# Swaps in a minibinder against a Comamonadaceae toxin

The target is the cytotoxic translational repressor of a toxin-antitoxin stability system from Comamonadaceae.

Target sequence: MAGGFRVVGRTDRFKKDFARLDAQQQQAVLECIRDLALNPIPTVRRYHCVSNKRPKVYSLDVFPNHSYKMTIQIEGSDVTLRRVGTHKSIDGNP

Starting binder, 65 residues: MDEEIEEELRKLTPENLKRALKIIAILAELFEDFQGADSPSVLERFLRILRRLVEEFRREEEEEE

Folding the sequences together gives this model.
Amino acid sequence: MAGGFRVVGRTDRFKKDFARLDAQQQQAVLECIRDLALNPIPTVRRYHCVSNKRPKVYSLDVFPNHSYKMTIQIEGSDVTLRRVGTHKSIDGNP
Amino acid sequence: MDEEIEEELRKLTPENLKRALKIIAILAELFEDFQGADSPSVLERFLRILRRLVEEFRREEEEEE
């Protein structure tokens, strides 16, 4: 069941990542965060697990062309925004 | 804050109101770092995101009834 999450915070890294983005990227990230709260999350976000360790980490696409990703860590229904950046950067260190 | 957004928030269940306010707080915090945040058009796009968020919570509640 992918959606209806309770977004409870963001990491300091996420805030720094967000601040470095340009305005168009920042706008897309805000829309991605909005979509994270929906039930279900829109399929275009390609929500999926990228780390099954502690904490479990999931990824969403920020743009339809898959160039940028946002990661979250999950505990039950509680979500913390973890990182955002290019797919290469995120895939190497989610 | 936009009076329309506040009015729609008041219609949510207490649980969904809490969820929406938490996300809005996070979005507002991130908006402090938004490039061009003092632009009227940037602010309007931000408010549009908040309106869409609240509208979606309202639709979800109607479907769960």

The site combines a helical face of the target, running from F14 to A37, with the loops around R6 to R10 and L38 to P40. The binder covers it with helices 2 and 3 and the loop between them. Every structure and binding outcome here is computed rather than measured. Each design adds swaps to the best binder so far, called the reference, and is compared with it.

## L30A and L53Q

L30A with L53Q is predicted to impair binding severely, and the starting binder remains the reference. Binder L30, in helix 2, lies against target F14, F18 and L30, while binder L53, in helix 3, rests on target R34. The variant yields no reliable pose. Lost hydrophobic packing is a likely cause, though either swap could be responsible.

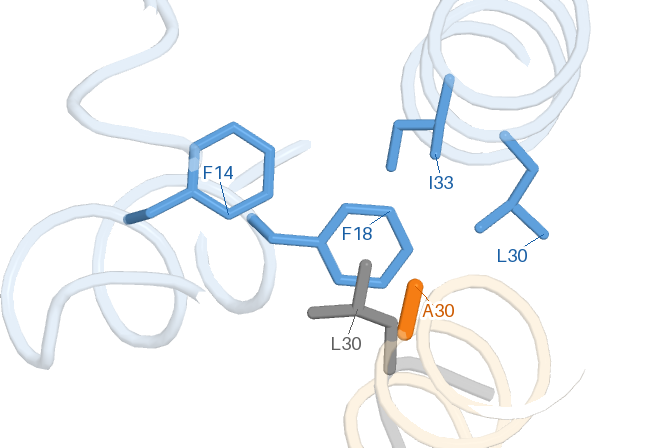
L30A overlaid on the earlier pose beside target F14, F18, L30 and I33, with the old side chain gray, the new one orange and target residues blue. In every panel, a dashed line is a polar contact in that particular model; the discussion ignores those that don't recur across predictions.

## I26M and E60R

With I26M and E60R, predicted binding is improved, and this design becomes the reference. In helix 2, methionine keeps isoleucine's contacts with target V7 and G9, gives up V8 and reaches L81. In helix 3, glutamate only grazes target N39, whereas arginine lies against L38 and P40 and hydrogen-bonds to the backbone of N39 and P40. Arginine can donate to carbonyls as glutamate cannot, and longer reach may help both swaps.

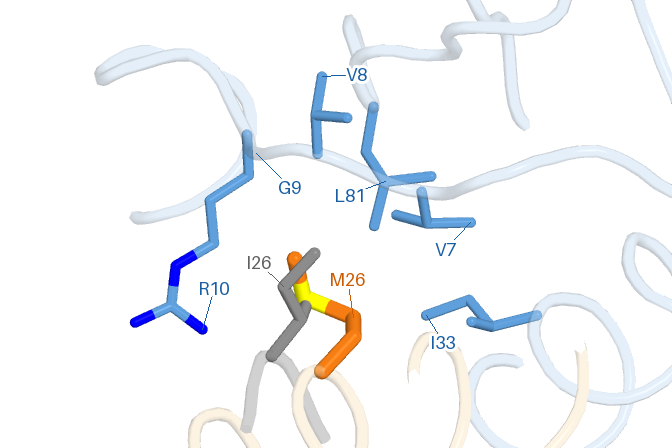
I26M with target V7, V8, G9, R10, I33 and L81.

## L27M and E56S

Predicted affinity is far lower with L27M and E56S, so neither is kept. Binder position 27, in helix 2, still touches target L30 but exchanges I33 for R34. In helix 3, the short serine barely reaches target L38, which glutamate leans on. Both changes plausibly loosen the fit.

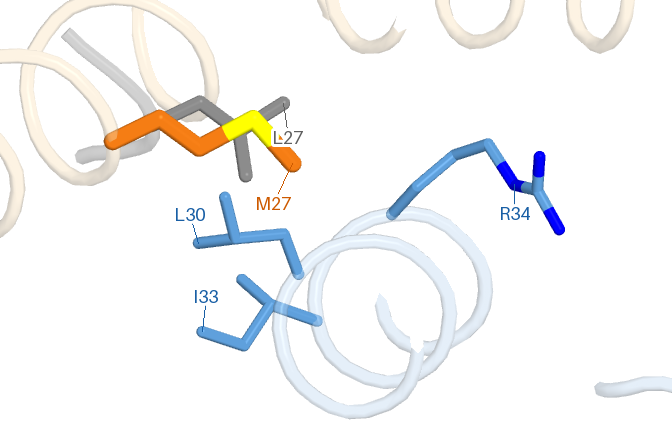
L27M with target L30, I33 and R34.

## F34Y and R45N

F34Y and R45N together are predicted to weaken binding drastically and are dropped. Binder F34, in the loop, sits against target A23, Q26 and L30, and binder R45, in helix 3, against target Q27. No dependable pose emerges. The added hydroxyl may fit poorly, or asparagine may be too short.

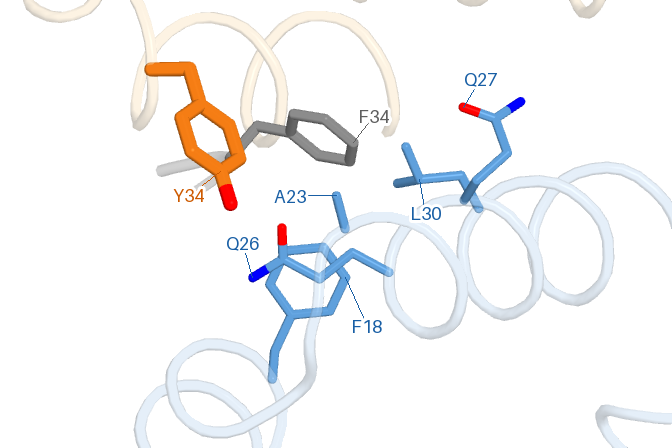
F34Y overlaid on the earlier pose, with target F18, A23, Q26, Q27 and L30.

## R19F and L30A

The design carrying R19F and L30A is predicted to bind much more weakly, and the reference stands. Phenylalanine cannot make the hydrogen bond from binder R19, in helix 2, to the backbone of target G4. Alanine again truncates the leucine covering target F14 and F18, and again the pose is uncertain. The repeat points toward L30A, although it never appears alone.

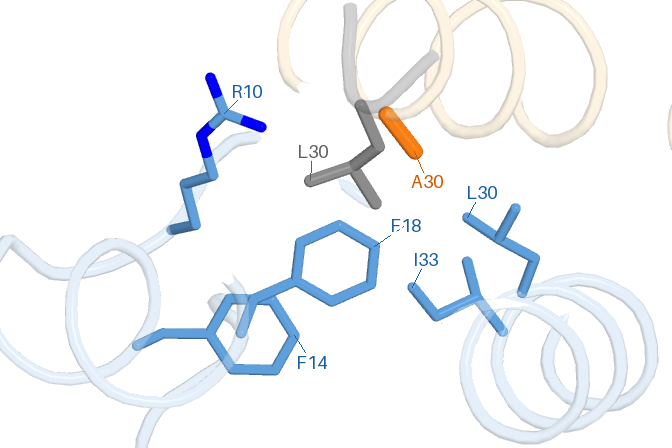
L30A overlaid on the earlier pose, with target R10, F14, F18, L30 and I33.

## F34S and Q35K

The loop swaps F34S and Q35K are predicted to strengthen binding, giving a new reference. Serine touches target F18 and Q26, leaving the ring's contacts with A23 and L30 behind. In the preceding reference, binder Q35 only bonds through its backbone to target Q26. Lysine keeps that bond, lies along target D22, A23 and Q26, and hydrogen-bonds to the L21 backbone. A smaller neighbor may help it settle there, but the contributions cannot be separated.

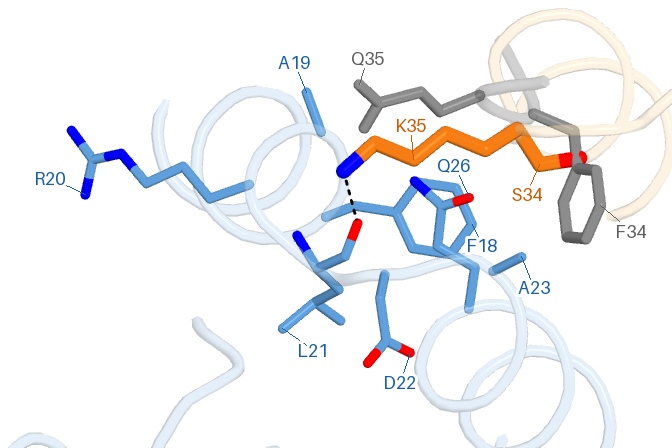
Q35K and F34S with target F18, A19, L21, D22, A23 and Q26.

## D33M and R52S

D33M plus R52S leaves predicted binding greatly reduced, and the pair is set aside. At the end of helix 2, aspartate only brushes target K15, while methionine packs against K15 and F18. In helix 3, serine replaces arginine's packing on target R34 and L38 with a hydrogen bond to R34. Despite its added contacts, methionine removes a negative charge near target R10 and K15, which may be costly.

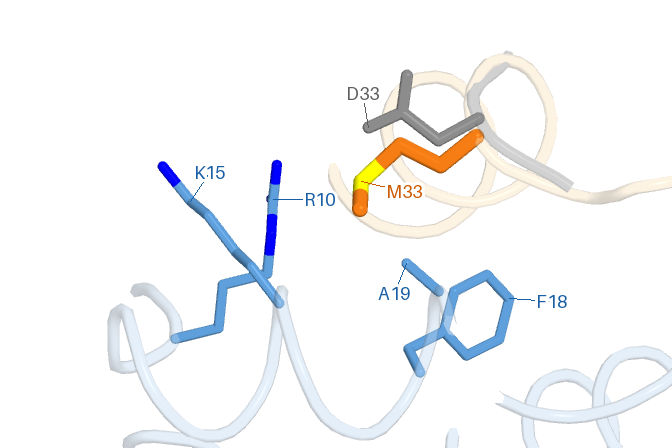
D33M with target R10, K15, F18 and A19.

## I23A and R52S

Predicted binding is essentially unchanged by I23A and R52S, so the reference stays. Binder I23, in helix 2, only skims target F5, V7 and A37 in this reference, so alanine has little to lose. Binder S52 again hydrogen-bonds to target R34. Its tolerance here suggests that D33M drives the preceding loss.

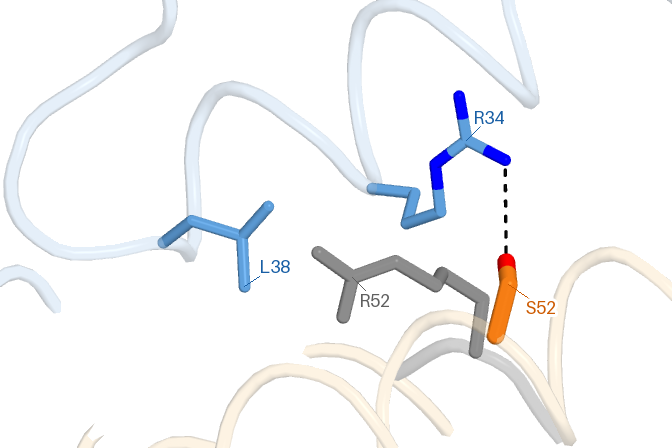
R52S with target R34 and L38.

## E7R and D33M

Combining E7R with D33M is predicted to impair binding heavily, and both are discarded. The variant has no trustworthy pose. Binder E7, in helix 1, has no steady target contact, so suspicion again falls on D33M, though both swaps make the binder less negative.

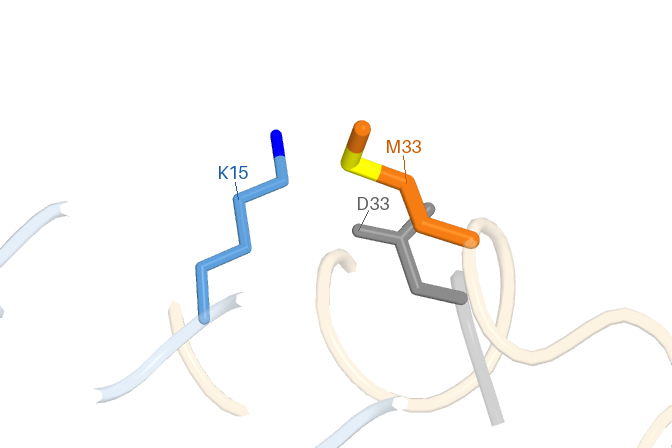
D33M overlaid on the earlier pose, with target K15.

## D33M and R45K

D33M with R45K also gives much lower predicted affinity and is not kept. The pose shifts, and neither new side chain holds a steady contact. Binder position 45 loses its packing on target Q27 and its salt bridge to E31. D33M accompanies a large loss with each of its partners, suggesting that the aspartate matters more than its light contact implies.

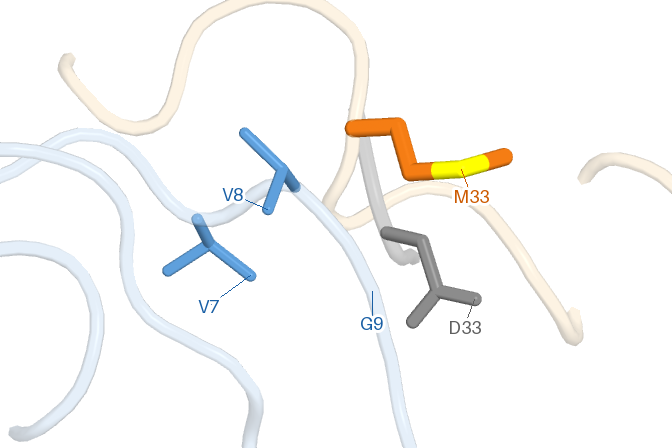
D33M with the old binder overlaid on the new pose, beside target V7, V8 and G9.

## F31W and V42M

F31W and V42M make no appreciable difference to predicted binding and are not adopted. In helix 2, tryptophan touches target L30 just as phenylalanine does. In helix 3, methionine extends valine's contact with target Q27 to A23 and Q24. The extra bulk seems tolerated but unrewarded.

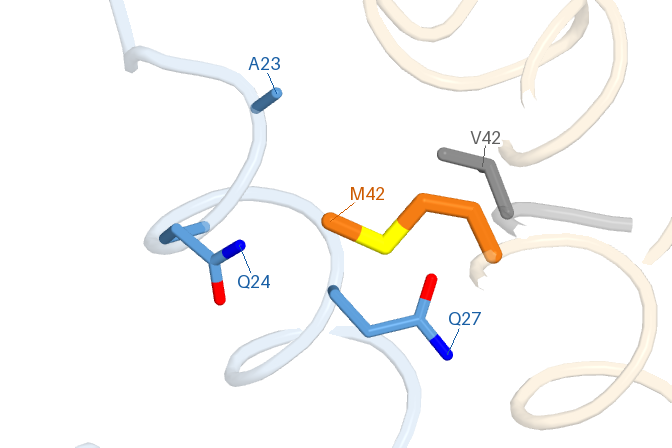
V42M with target A23, Q24 and Q27.

## K22R and K35Y

With K22R and K35Y, the binder is predicted to bind more weakly, so the reference holds. In helix 2, arginine keeps a positive charge near target R6 and now presses against it. Tyrosine retains contact with target A23 and the backbone bond to Q26, but loses lysine's bond to L21 and its packing on D22 and Q26. Either charge repulsion or the poorer loop fit could explain the decline.

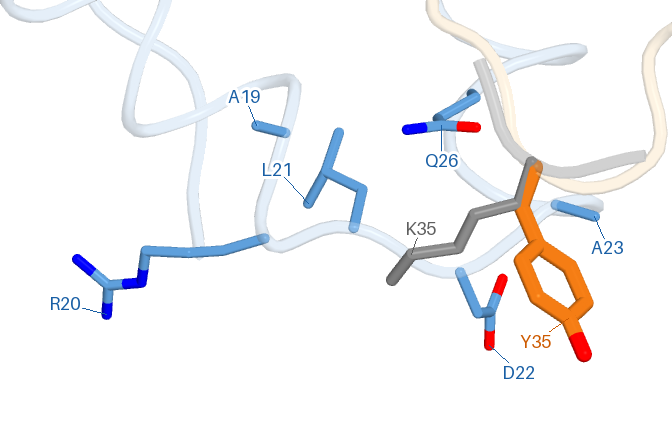
K35Y with target A19, L21, D22, A23 and Q26.

## R52S and F57L

Predicted affinity is higher with R52S and F57L, and both enter the reference. Binder S52 hydrogen-bonds to target R34 in place of a like-charged arginine. Further along helix 3, leucine meets target L38, whereas phenylalanine has no steady contact in the preceding reference. Since R52S brings no gain alongside I23A, the leucine may be the main contributor, though it is not tested alone.

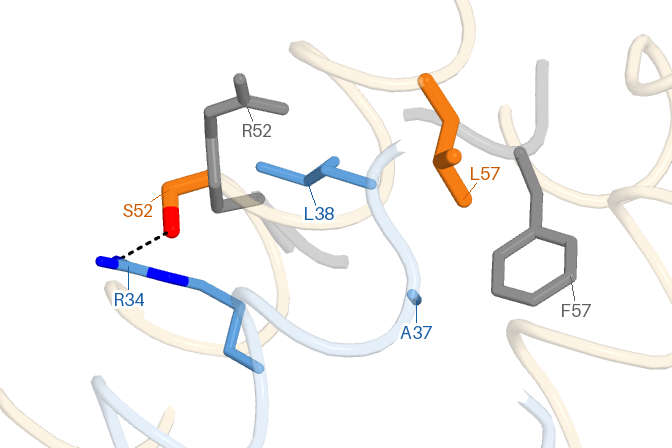
R52S and F57L with target R34, A37 and L38.

## I5T and K18D

I5T and K18D are predicted to improve binding and are carried forward. Binder position 5, in helix 1, has no steady target contact before or after. In helix 2, a lysine lying against target R6 becomes an aspartate that forms a salt bridge with it. Turning like charges into opposite ones is the likeliest explanation.

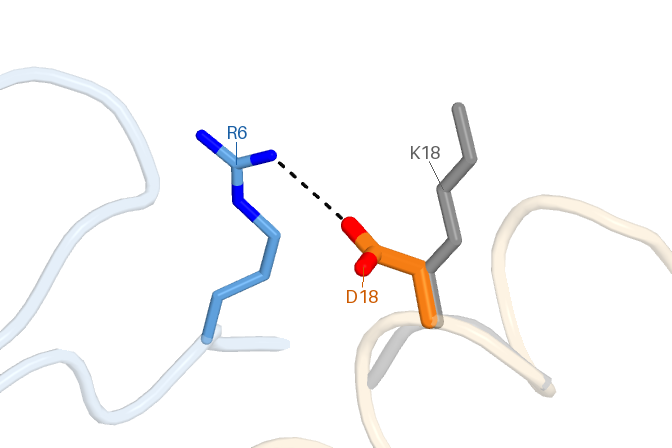
K18D with target R6.

## N16T and E44R

After N16T and E44R, predicted binding is about the same, and the reference is retained. Neither binder position, in helices 2 and 3 respectively, touches the target steadily with either side chain. Binder R19 picks up contacts with target F5, R6 and A37, to no evident benefit.

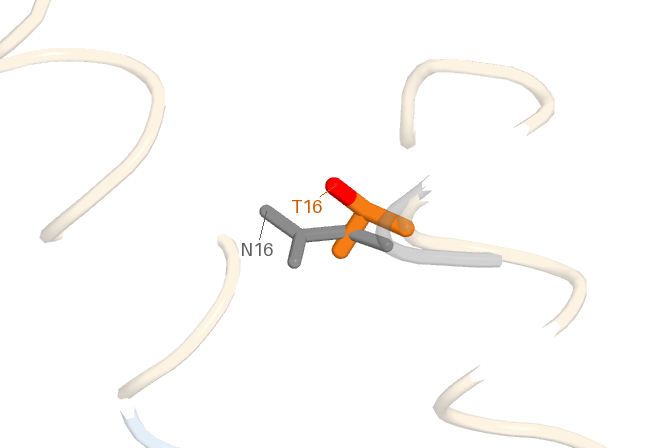
N16T, with no target residue close enough to be drawn.

## K35L and I49L

K35L and I49L are predicted to weaken binding and are left out. Binder position 49, in helix 3, meets target L30, E31 and R34 either way. In the loop, leucine cannot reproduce lysine's hydrogen bonds to the backbone of target A19 and L21, and it loses packing on A23 and Q26. Together with K35Y, this suggests that lysine's amine matters.

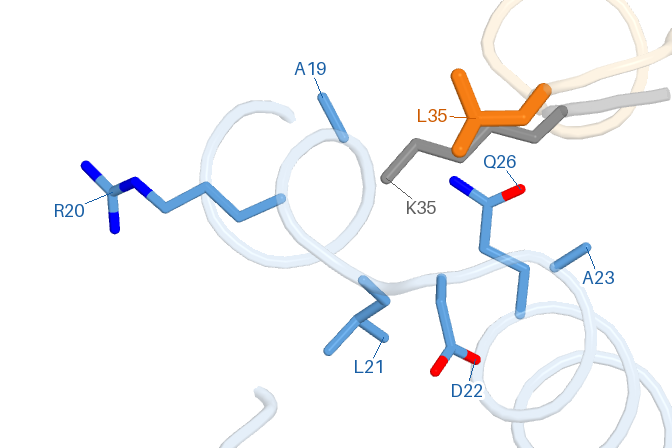
K35L with target A19, L21, D22, A23 and Q26.

## K22A and I23T

K22A and I23T, both in helix 2, leave predicted binding effectively unchanged, and the reference stays. Alanine barely reaches target R6, where lysine packs. Threonine keeps isoleucine's contact with target A37 but loses V7 and L36. These contacts appear dispensable, consistent with I23A.

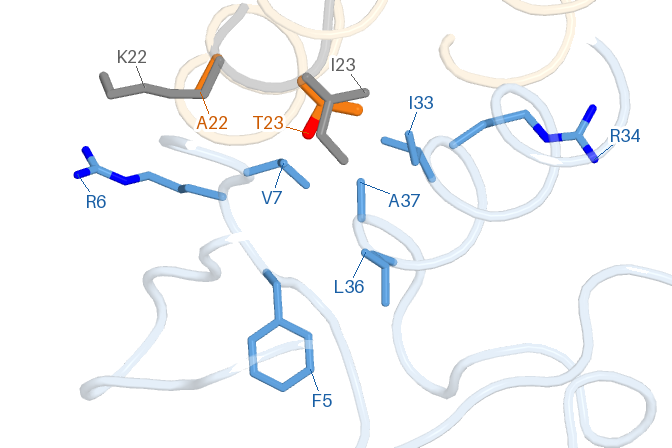
I23T and K22A with target R6, V7, L36 and A37.

## The resulting binder

The best design carries I5T, K18D, I26M, F34S, Q35K, R52S, F57L and E60R. It is predicted to bind much more tightly than the starting binder, with a confidently modelled interface.

Final sequence: MDEETEEELRKLTPENLDRALKIIAMLAELFEDSKGADSPSVLERFLRILRSLVEELRRREEEEE

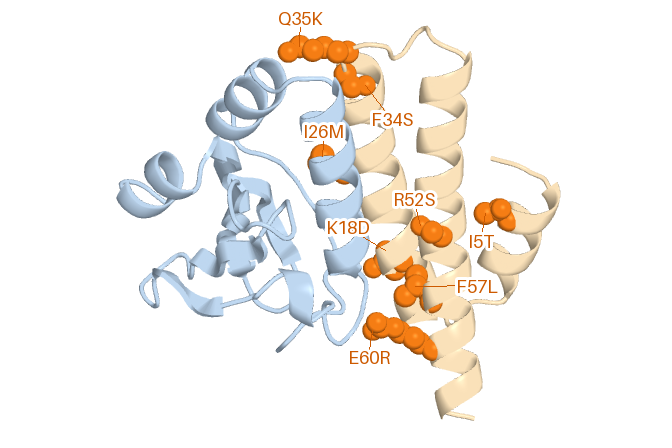
The final complex, with the target pale blue, the binder pale orange and side chains that differ from the start as orange spheres.

## What the target wants

Because the swaps come in pairs, each preference is an inference. The predictions favor a hydrophobic center: binder L30 on target F14, F18 and L30, binder L27 on target I33, and binder M26 reaching target L81. Helix 3 continues it with binder I49 and L53 against target R34, and binder L57 against target L38.

Around that center, they favor acidic side chains facing the target's arginines, with binder D18 at target R6 and binder E29 and D33 at target R10. Long hydrogen-bond donors suit the target's backbone: binder R19 at target G4, binder K35 at target A19 and L21, and binder R60 at target N39 and P40. Serine serves at binder positions 34 and 52, while 22 and 23 tolerate small residues.

The predictions argue most consistently against methionine at binder position 33, alanine at 30, and tyrosine or leucine at 35. L27M, E56S, F34Y, R19F, L53Q and replacements of binder R45 also warrant caution, since each appears only in designs with large predicted losses.